# Reading a nanobody interface on UPF0346 protein SP_0947

The binder covers a patch of UPF0346 protein SP_0947 made of a helix rich in acidic residues, the loop that follows it, and the start of the next helix. Structures and binding outcomes throughout come from computation, not from experiment.

Target sequence: MRKSFYTWLMTERNPKSNSPKAILADLAFEESAFPKHTDDFDEVSRFLEEHASFSFNLGDFDSIWQEYLEH

Starting nanobody: EVQLLESGGGLVQPGGSLRLSCAASGRALSSFAMGWFRQAPGKGREFVATITRLGSGTYYGDSVKGRFTISRDNSKNTAYLQMNSLRAEDTAVYYCAASDNFIPRSNPGKNYDYWGQGTQVTVSS

Predicted structure:
Amino acid sequence: MRKSFYTWLMTERNPKSNSPKAILADLAFEESAFPKHTDDFDEVSRFLEEHASFSFNLGDFDSIWQEYLEH
Amino acid sequence: EVQLLESGGGLVQPGGSLRLSCAASGRALSSFAMGWFRQAPGKGREFVATITRLGSGTYYGDSVKGRFTISRDNSKNTAYLQMNSLRAEDTAVYYCAASDNFIPRSNPGKNYDYWGQGTQVTVSS
Repeated sequence: MRKSFYTWLMTERNPKSNSPKAILADLAFEESAFPKHTDDFDEVSRFLEEHASFSFNLGDFDSIWQEYLEH
Repeated sequence: EVQLLESGGGLVQPGGSLRLSCAASGRALSSFAMGWFRQAPGKGREFVATITRLGSGTYYGDSVKGRFTISRDNSKNTAYLQMNSLRAEDTAVYYCAASDNFIPRSNPGKNYDYWGQGTQVTVSS
């Protein structure tokens, strides 16, 4: 059974890394409203489009999502 | 590499309307957040509007809120700016722009990497 994106992303946190994945994990951790119970790309993407207080590369996000799908 | 080409500019009377188009080539428009900017003679470039890549977020400059509407049609690889209730102070060269980033709410006019050549809009009685 597949974990939610947030749950998976939290297992990928790495304080020693500057990778886009580690950066996104930290940003999601600090954002209390981040959707925590979904595996839906559009739901997470819409949240970021509507609520993001930060800038993040769209291509990097898509690559991270692909990694999630392959996990 | 994405190329952006604006069209739809022209001469219009105060109170009139125009619809600008921004056609993308080289890469799919669905990869970008899209924005419109304008520059009047002797002034700096002013943020006009932005739309997120999925279309769920739109942001407008204060001077155009309620009069202009940004939209996108990814199937036509085109973004649009509908300009209503035009005023003389809307006279400018209008540029479309594309961003590789999520657009922060606090500064939606930042981080646009690709720019069109501009189209002239003249509002004159």

Numbering runs sequentially along each chain, without an antibody scheme. At the outset, the binder's CDR2 meets target E49, E50, L58 and D62, while its CDR3 lies along the target's loop and nearby hydrophobic residues. Every substitution is in the binder, and each candidate is built on and compared with the working design, the best so far.

## CDR2 and the acidic helix

We begin with G57R, at a CDR2 glycine that has no steady contact with the target. Predicted affinity rises, and this candidate becomes the working design. The arginine lies against target E50, although binder Y59 and F102 each lose a hydrogen bond. A side chain here probably helps by covering surface that glycine cannot reach.

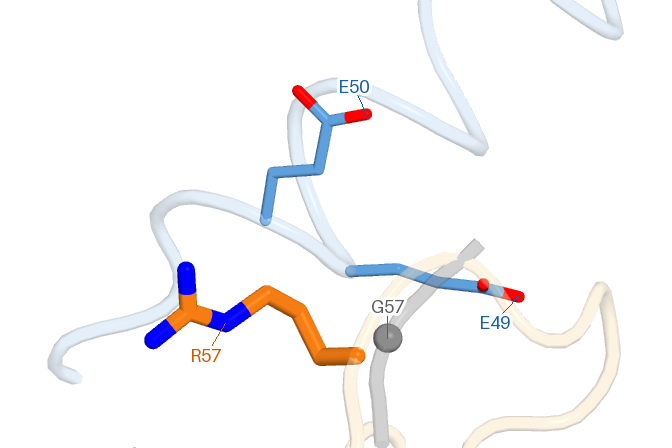
G57R near target E49 and E50, with the old residue in gray, the new one in orange and the target's residues in blue. Dashes in these pictures mark polar contacts in a single prediction; the text counts only contacts that most of the models share.

T52I replaces a threonine that rests against target E49 and hydrogen-bonds to it. Predicted binding is far weaker, and the binder has no reliable placement. Isoleucine is also branched but lacks the hydroxyl, so the glutamate probably loses an important polar partner.

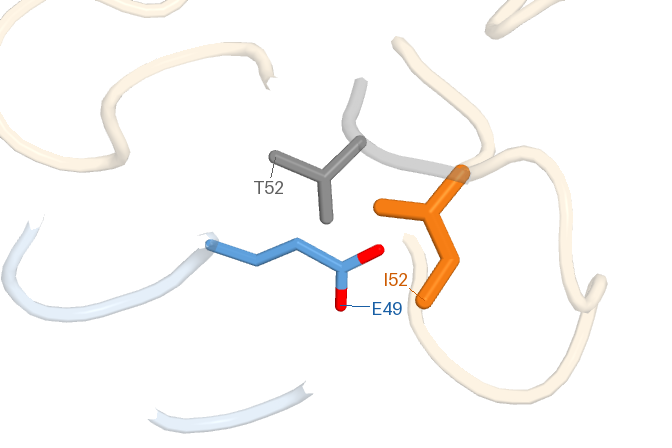
T52I beside target E49.

## CDR3 along the target's loop

The next candidate combines D100S, F102Y and N111E. D100 makes backbone hydrogen bonds with target N57 and L58, and N111 bonds to target S55. F102 nestles among target L48, E49, F56, L58 and F61, pairing its backbone with that of F56. The combination is predicted to destabilize the complex severely, leaving no dependable pose. A tyrosine hydroxyl may suit that largely hydrophobic pocket poorly, but the three effects cannot be separated.

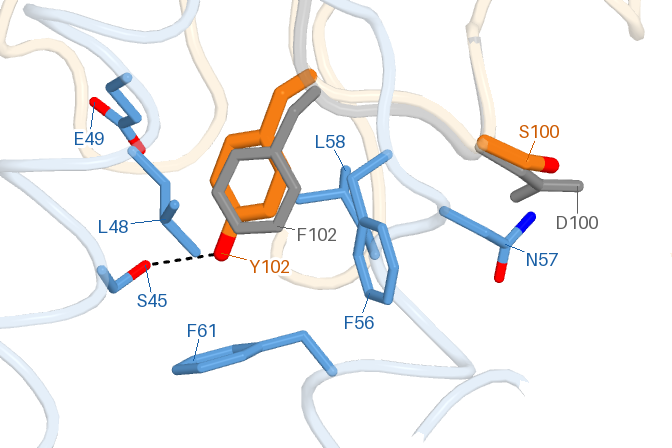
F102Y and D100S with target S45, L48, E49, F56, N57, L58 and F61.

## CDR2 around target E49

S56K changes a serine that hydrogen-bonds to target R46 and E49, also engaging E49 through a backbone bond. The candidate is expected to be a much weaker binder, with no convincing pose. Lysine might seem a natural partner for an acidic helix, but it probably cannot fit where the small hydroxyl does.

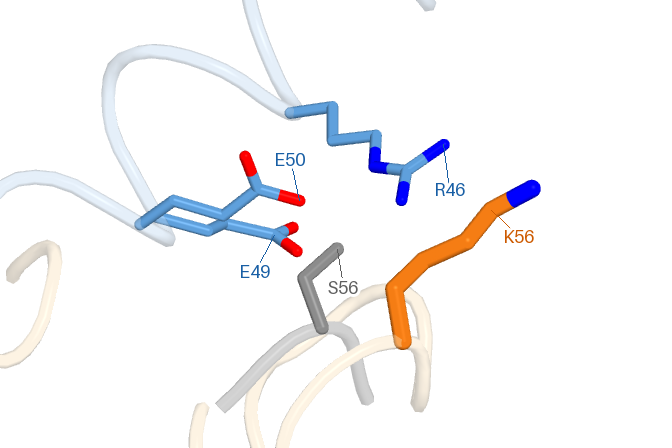
S56K with target R46, E49 and E50.

R57Q exchanges the arginine lying against target E50 for a neutral residue. Predicted affinity is essentially unchanged, and the working design keeps arginine. Glutamine touches E50 too, while binder L54 gains contact with target S45 and binder S56 loses its bond to target R46. This suggests that reach matters more than charge at position 57.

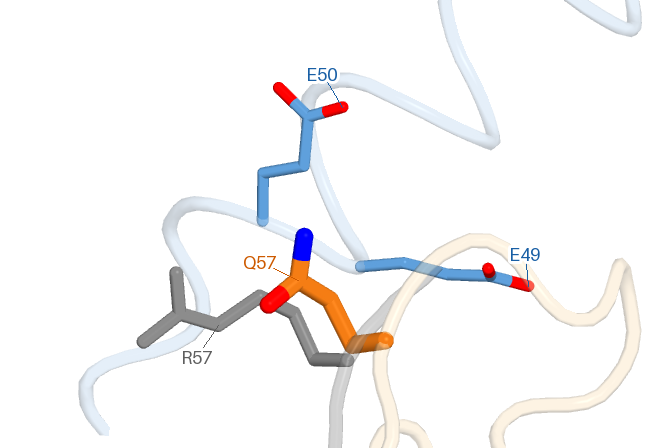
R57Q near target E49 and E50.

R53K, L54G and S106D come as a set. In CDR2, R53 leans on target L58 and forms a salt bridge with target D62, while L54 touches target R46 and E49, with a backbone bond to the latter. S106, in CDR3, only grazes target S53. Predicted affinity falls steeply, and no trustworthy pose emerges. Lysine shortens the charged arm and glycine removes a packing surface; either could matter, as could the added aspartate.

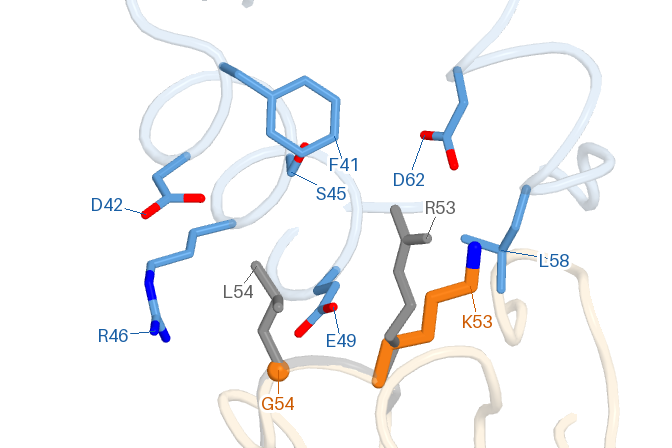
R53K and L54G, laid onto the earlier design's pose, with target F41, D42, S45, R46, E49, L58 and D62.

## CDR3 beside target F56

N101F puts an aromatic ring in place of an asparagine that touches target F56. It is predicted to stabilize the complex and joins G57R in the working design. The ring spreads across target S55, F56 and N57, and this broader contact seems to outweigh the loss of binder D100's backbone bond to target N57.

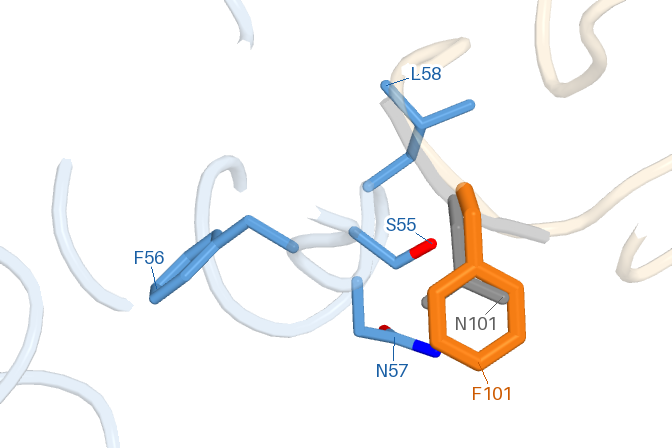
N101F with target S55, F56, N57 and L58.

## The CDR2 turn and its flanks

S56N keeps a polar group at a serine that now touches target R46, E49 and E50 and hydrogen-bonds to the first two. The change is predicted to impair binding badly. Asparagine still touches R46 and bonds to E49, but binder R53 loses its backbone bond to target E49, and binder L54 loses its hold on target R46. Even a modest increase in size appears to disturb the whole turn.

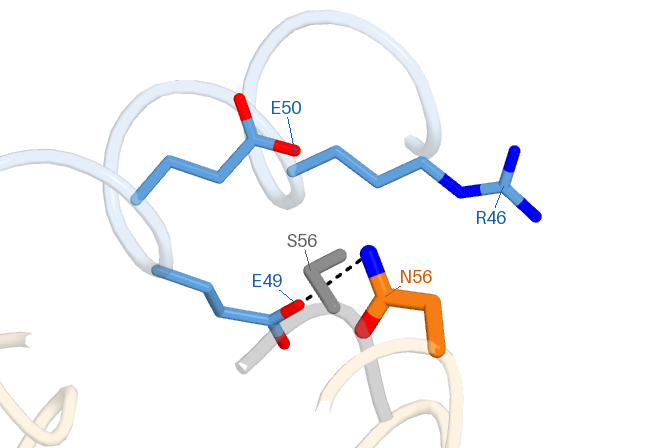
S56N with target R46, E49 and E50.

R53M alters the arginine that bridges to target D62, rests on target L58 and makes a backbone bond to target E49. Predicted binding is much weaker, and the pose becomes uncertain. Methionine offers a long nonpolar chain but no charge, which points to the salt bridge as a likely anchor. The earlier lysine kept the charge, but came with other substitutions, so its adequacy is unresolved.

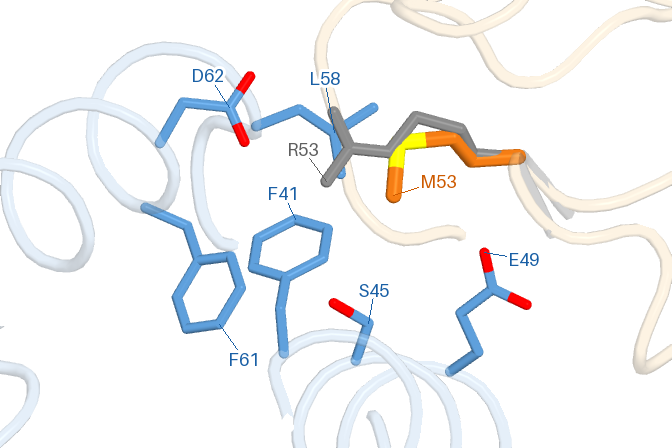
R53M with target F41, S45, E49, L58, F61 and D62.

L54R, F101Y and N111T span both binding loops. L54 touches target S45, R46 and E49, with backbone bonds to the last two; F101 covers target S55, F56 and N57; and N111 bonds to target S55. This candidate is expected to be a far weaker binder. The new arginine gains a salt bridge with target D42 but lacks the backbone bond to target R46, and binder R53 and S56 also lose hydrogen bonds. The tyrosine and threonine largely give up target S55. One new ion pair apparently cannot repay these losses, though no single substitution can be blamed.

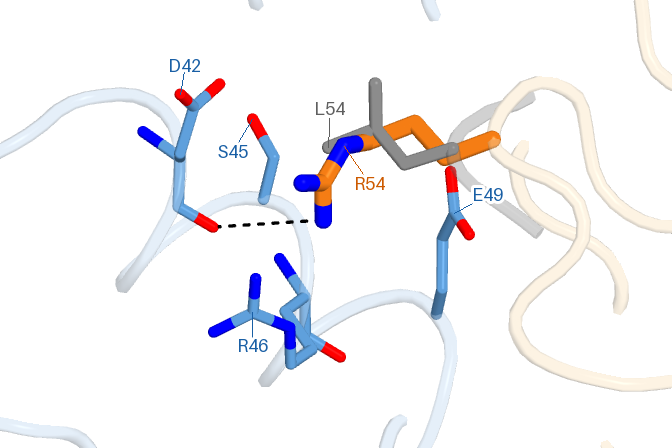
L54R with target D42, S45, R46 and E49.

G55I adds a branched side chain at a CDR2 glycine that just brushes target E49. Predicted affinity falls sharply. The isoleucine touches target R46, E49 and E50 and makes a backbone bond to E49, and binder R57 gains a salt bridge with target E50. However, binder R53 loses its backbone bond to target E49, and binder L54 comes away from target R46. Glycine probably permits a close fit or backbone shape that the new contacts cannot replace.

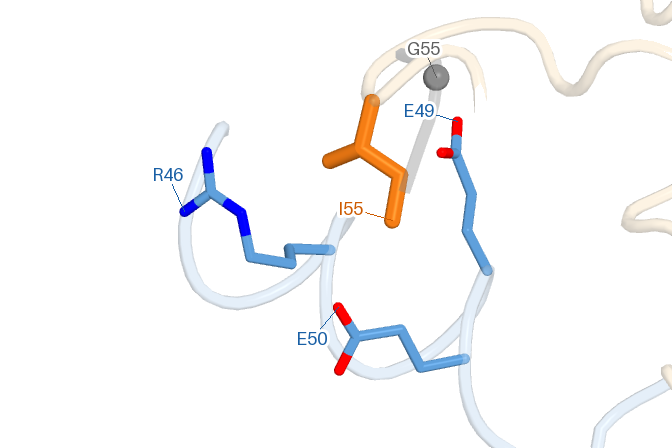
G55I with target R46, E49 and E50.

S56L tests a nonpolar residue in place of the serine bonded to target R46 and E49. It is predicted to destabilize the complex greatly. Leucine still touches target R46, E49 and E50 but makes none of serine's hydrogen bonds. Binder L54 again loses target R46, and binder F101 loses target S55. As with lysine and asparagine, the site appears to need a smaller, polar side chain.

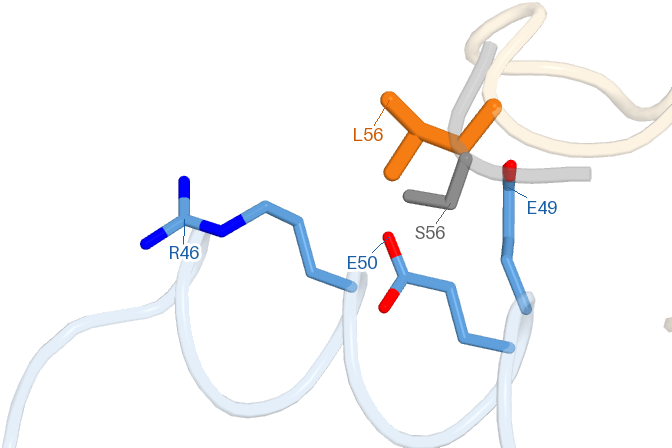
S56L with target R46, E49 and E50.

## CDR1 and an outer CDR3 position

A28P and M34I in CDR1 arrive with K110E in CDR3, and none of the original residues has a steady target contact. Together they are predicted to improve binding, so all three enter the working design. The new residues make no steady contact either, and binder R105 loses a backbone bond with target A52. The contacts do not explain the gain. An effect on loop shape is possible, but credit belongs to the trio as a whole.

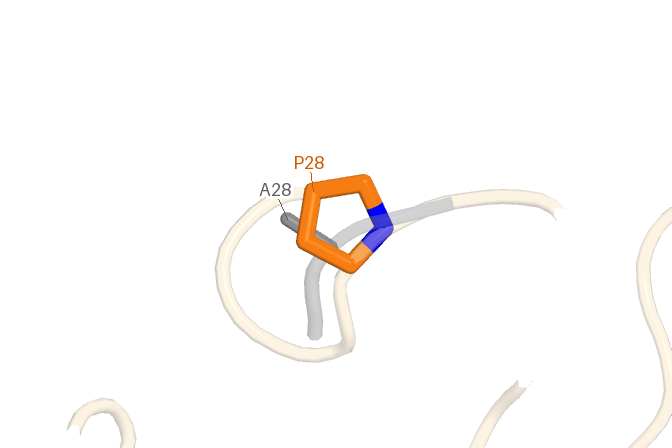
A28P, with no target residue close enough to be drawn.

## The CDR2 turn and the CDR3 edge

G55R places a long, charged side chain at the glycine that lightly touches target R46 and E49. Predicted binding is far weaker. The arginine scarcely reaches target E49, while binder L54 loses contact with target D42 and R46. Two very different side chains at position 55 have now cost L54 its bond to R46, supporting the inference that the turn needs glycine.

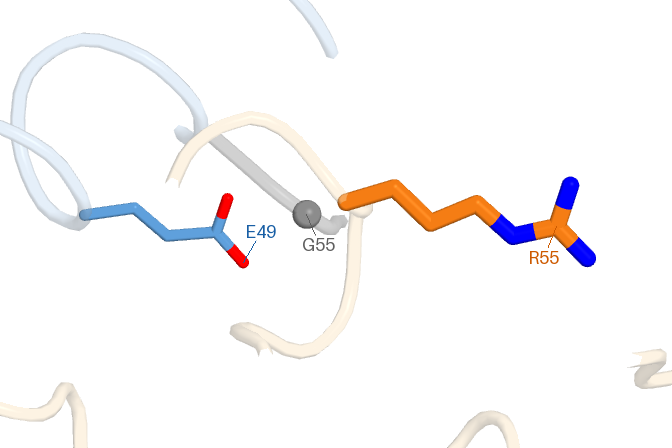
G55R beside target E49.

P104I replaces a CDR3 proline resting against target F54. Predicted affinity falls. Isoleucine keeps that contact and adds target S55, so lost contact is not the explanation. Proline may instead help by holding CDR3 in shape.

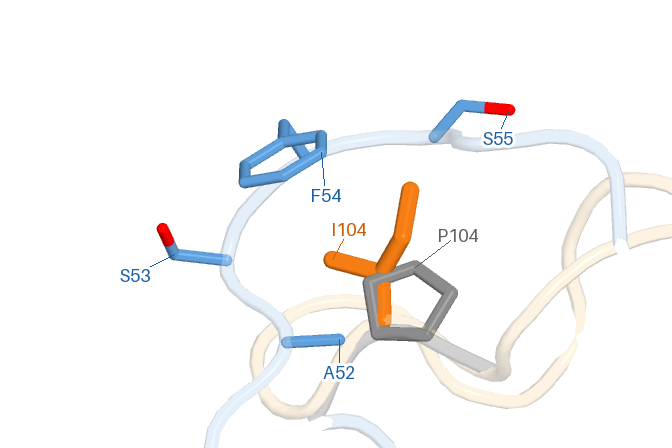
P104I with target A52, S53, F54 and S55.

## CDR2 along the length of the helix

S56K returns in the updated working design, where serine still bonds to target R46 and E49 and touches E50. Once more it is predicted to impair binding severely. This time there is a pose to inspect, in which lysine only skims target D42. Binder L54 shifts toward target F41, binder R53 and L54 lose backbone bonds, and binder R57 lands beside the like-charged target R46. The turn seems to be displaced because lysine cannot occupy serine's place.

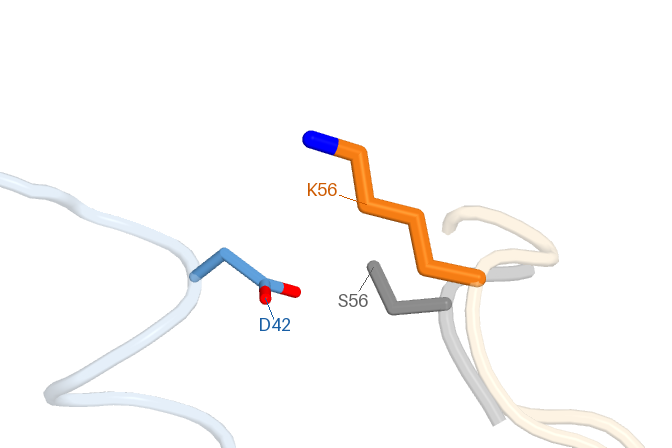
S56K near target D42, with the old binder laid onto the new pose.

L54W enlarges the leucine that touches target D42, R46 and E49. The candidate is expected to be a weaker binder. Tryptophan preserves both backbone bonds, to target R46 and E49, but trades packing against target D42 and R46 for F41 and S45. Leucine probably fits this stretch of helix better, though the glycine and arginine versions were never tested alone.

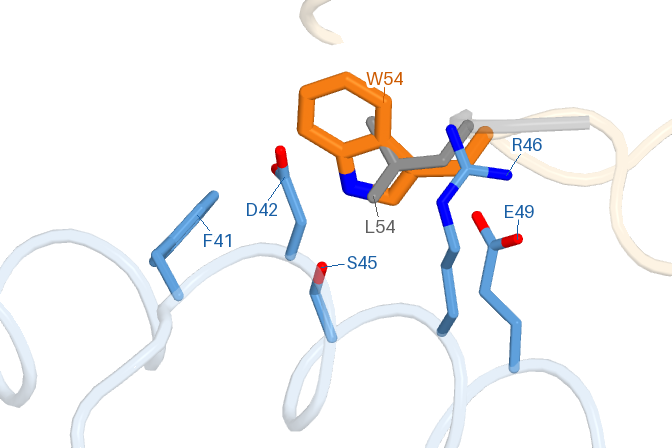
L54W with target F41, D42, S45, R46 and E49.

## The whole interface

The best design carries G57R, N101F, A28P, M34I and K110E. Its predicted binding is far stronger than that of the starting nanobody, and its interface is modelled with confidence.

Final sequence: EVQLLESGGGLVQPGGSLRLSCAASGRPLSSFAIGWFRQAPGKGREFVATITRLGSRTYYGDSVKGRFTISRDNSKNTAYLQMNSLRAEDTAVYYCAASDFFIPRSNPGENYDYWGQGTQVTVSS

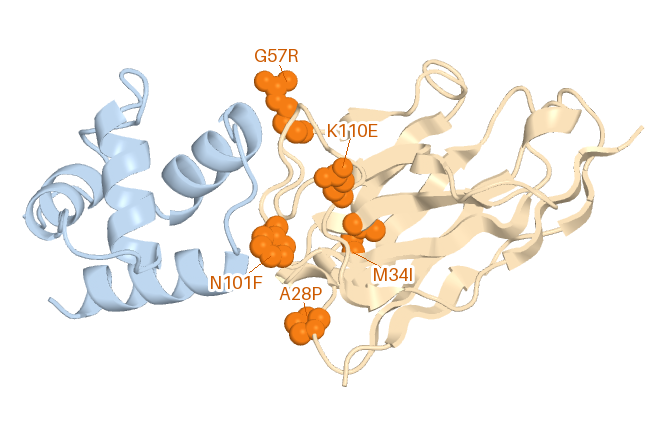
The final complex, with the target in pale blue, the binder in pale orange and the side chains that differ from the start as orange spheres.

On the acidic helix, the predictions favor a compact CDR2 turn that surrounds target E49 with hydrogen bonds. That means hydroxyl-bearing threonine and serine at binder positions 52 and 56, glycine at 55, and leucine at 54 against target D42 and R46. Arginine at 53 reaches target D62, while position 57 covers target E50 about equally well with arginine or glutamine.

In CDR3, the predictions favor phenylalanine at 101, across target S55 to N57, and proline at 104, against target F54. The favored design also keeps F102 in the target's hydrophobic pocket and the bonds from D100 and N111 to target L58 and S55, although these residues were never varied singly.

The changes to avoid are added bulk at binder positions 54 to 56, loss of the hydroxyl at 52, and loss of the charge at 53. An extra contact or salt bridge is not predicted to pay when it costs the hydrogen bonds around target R46 and E49.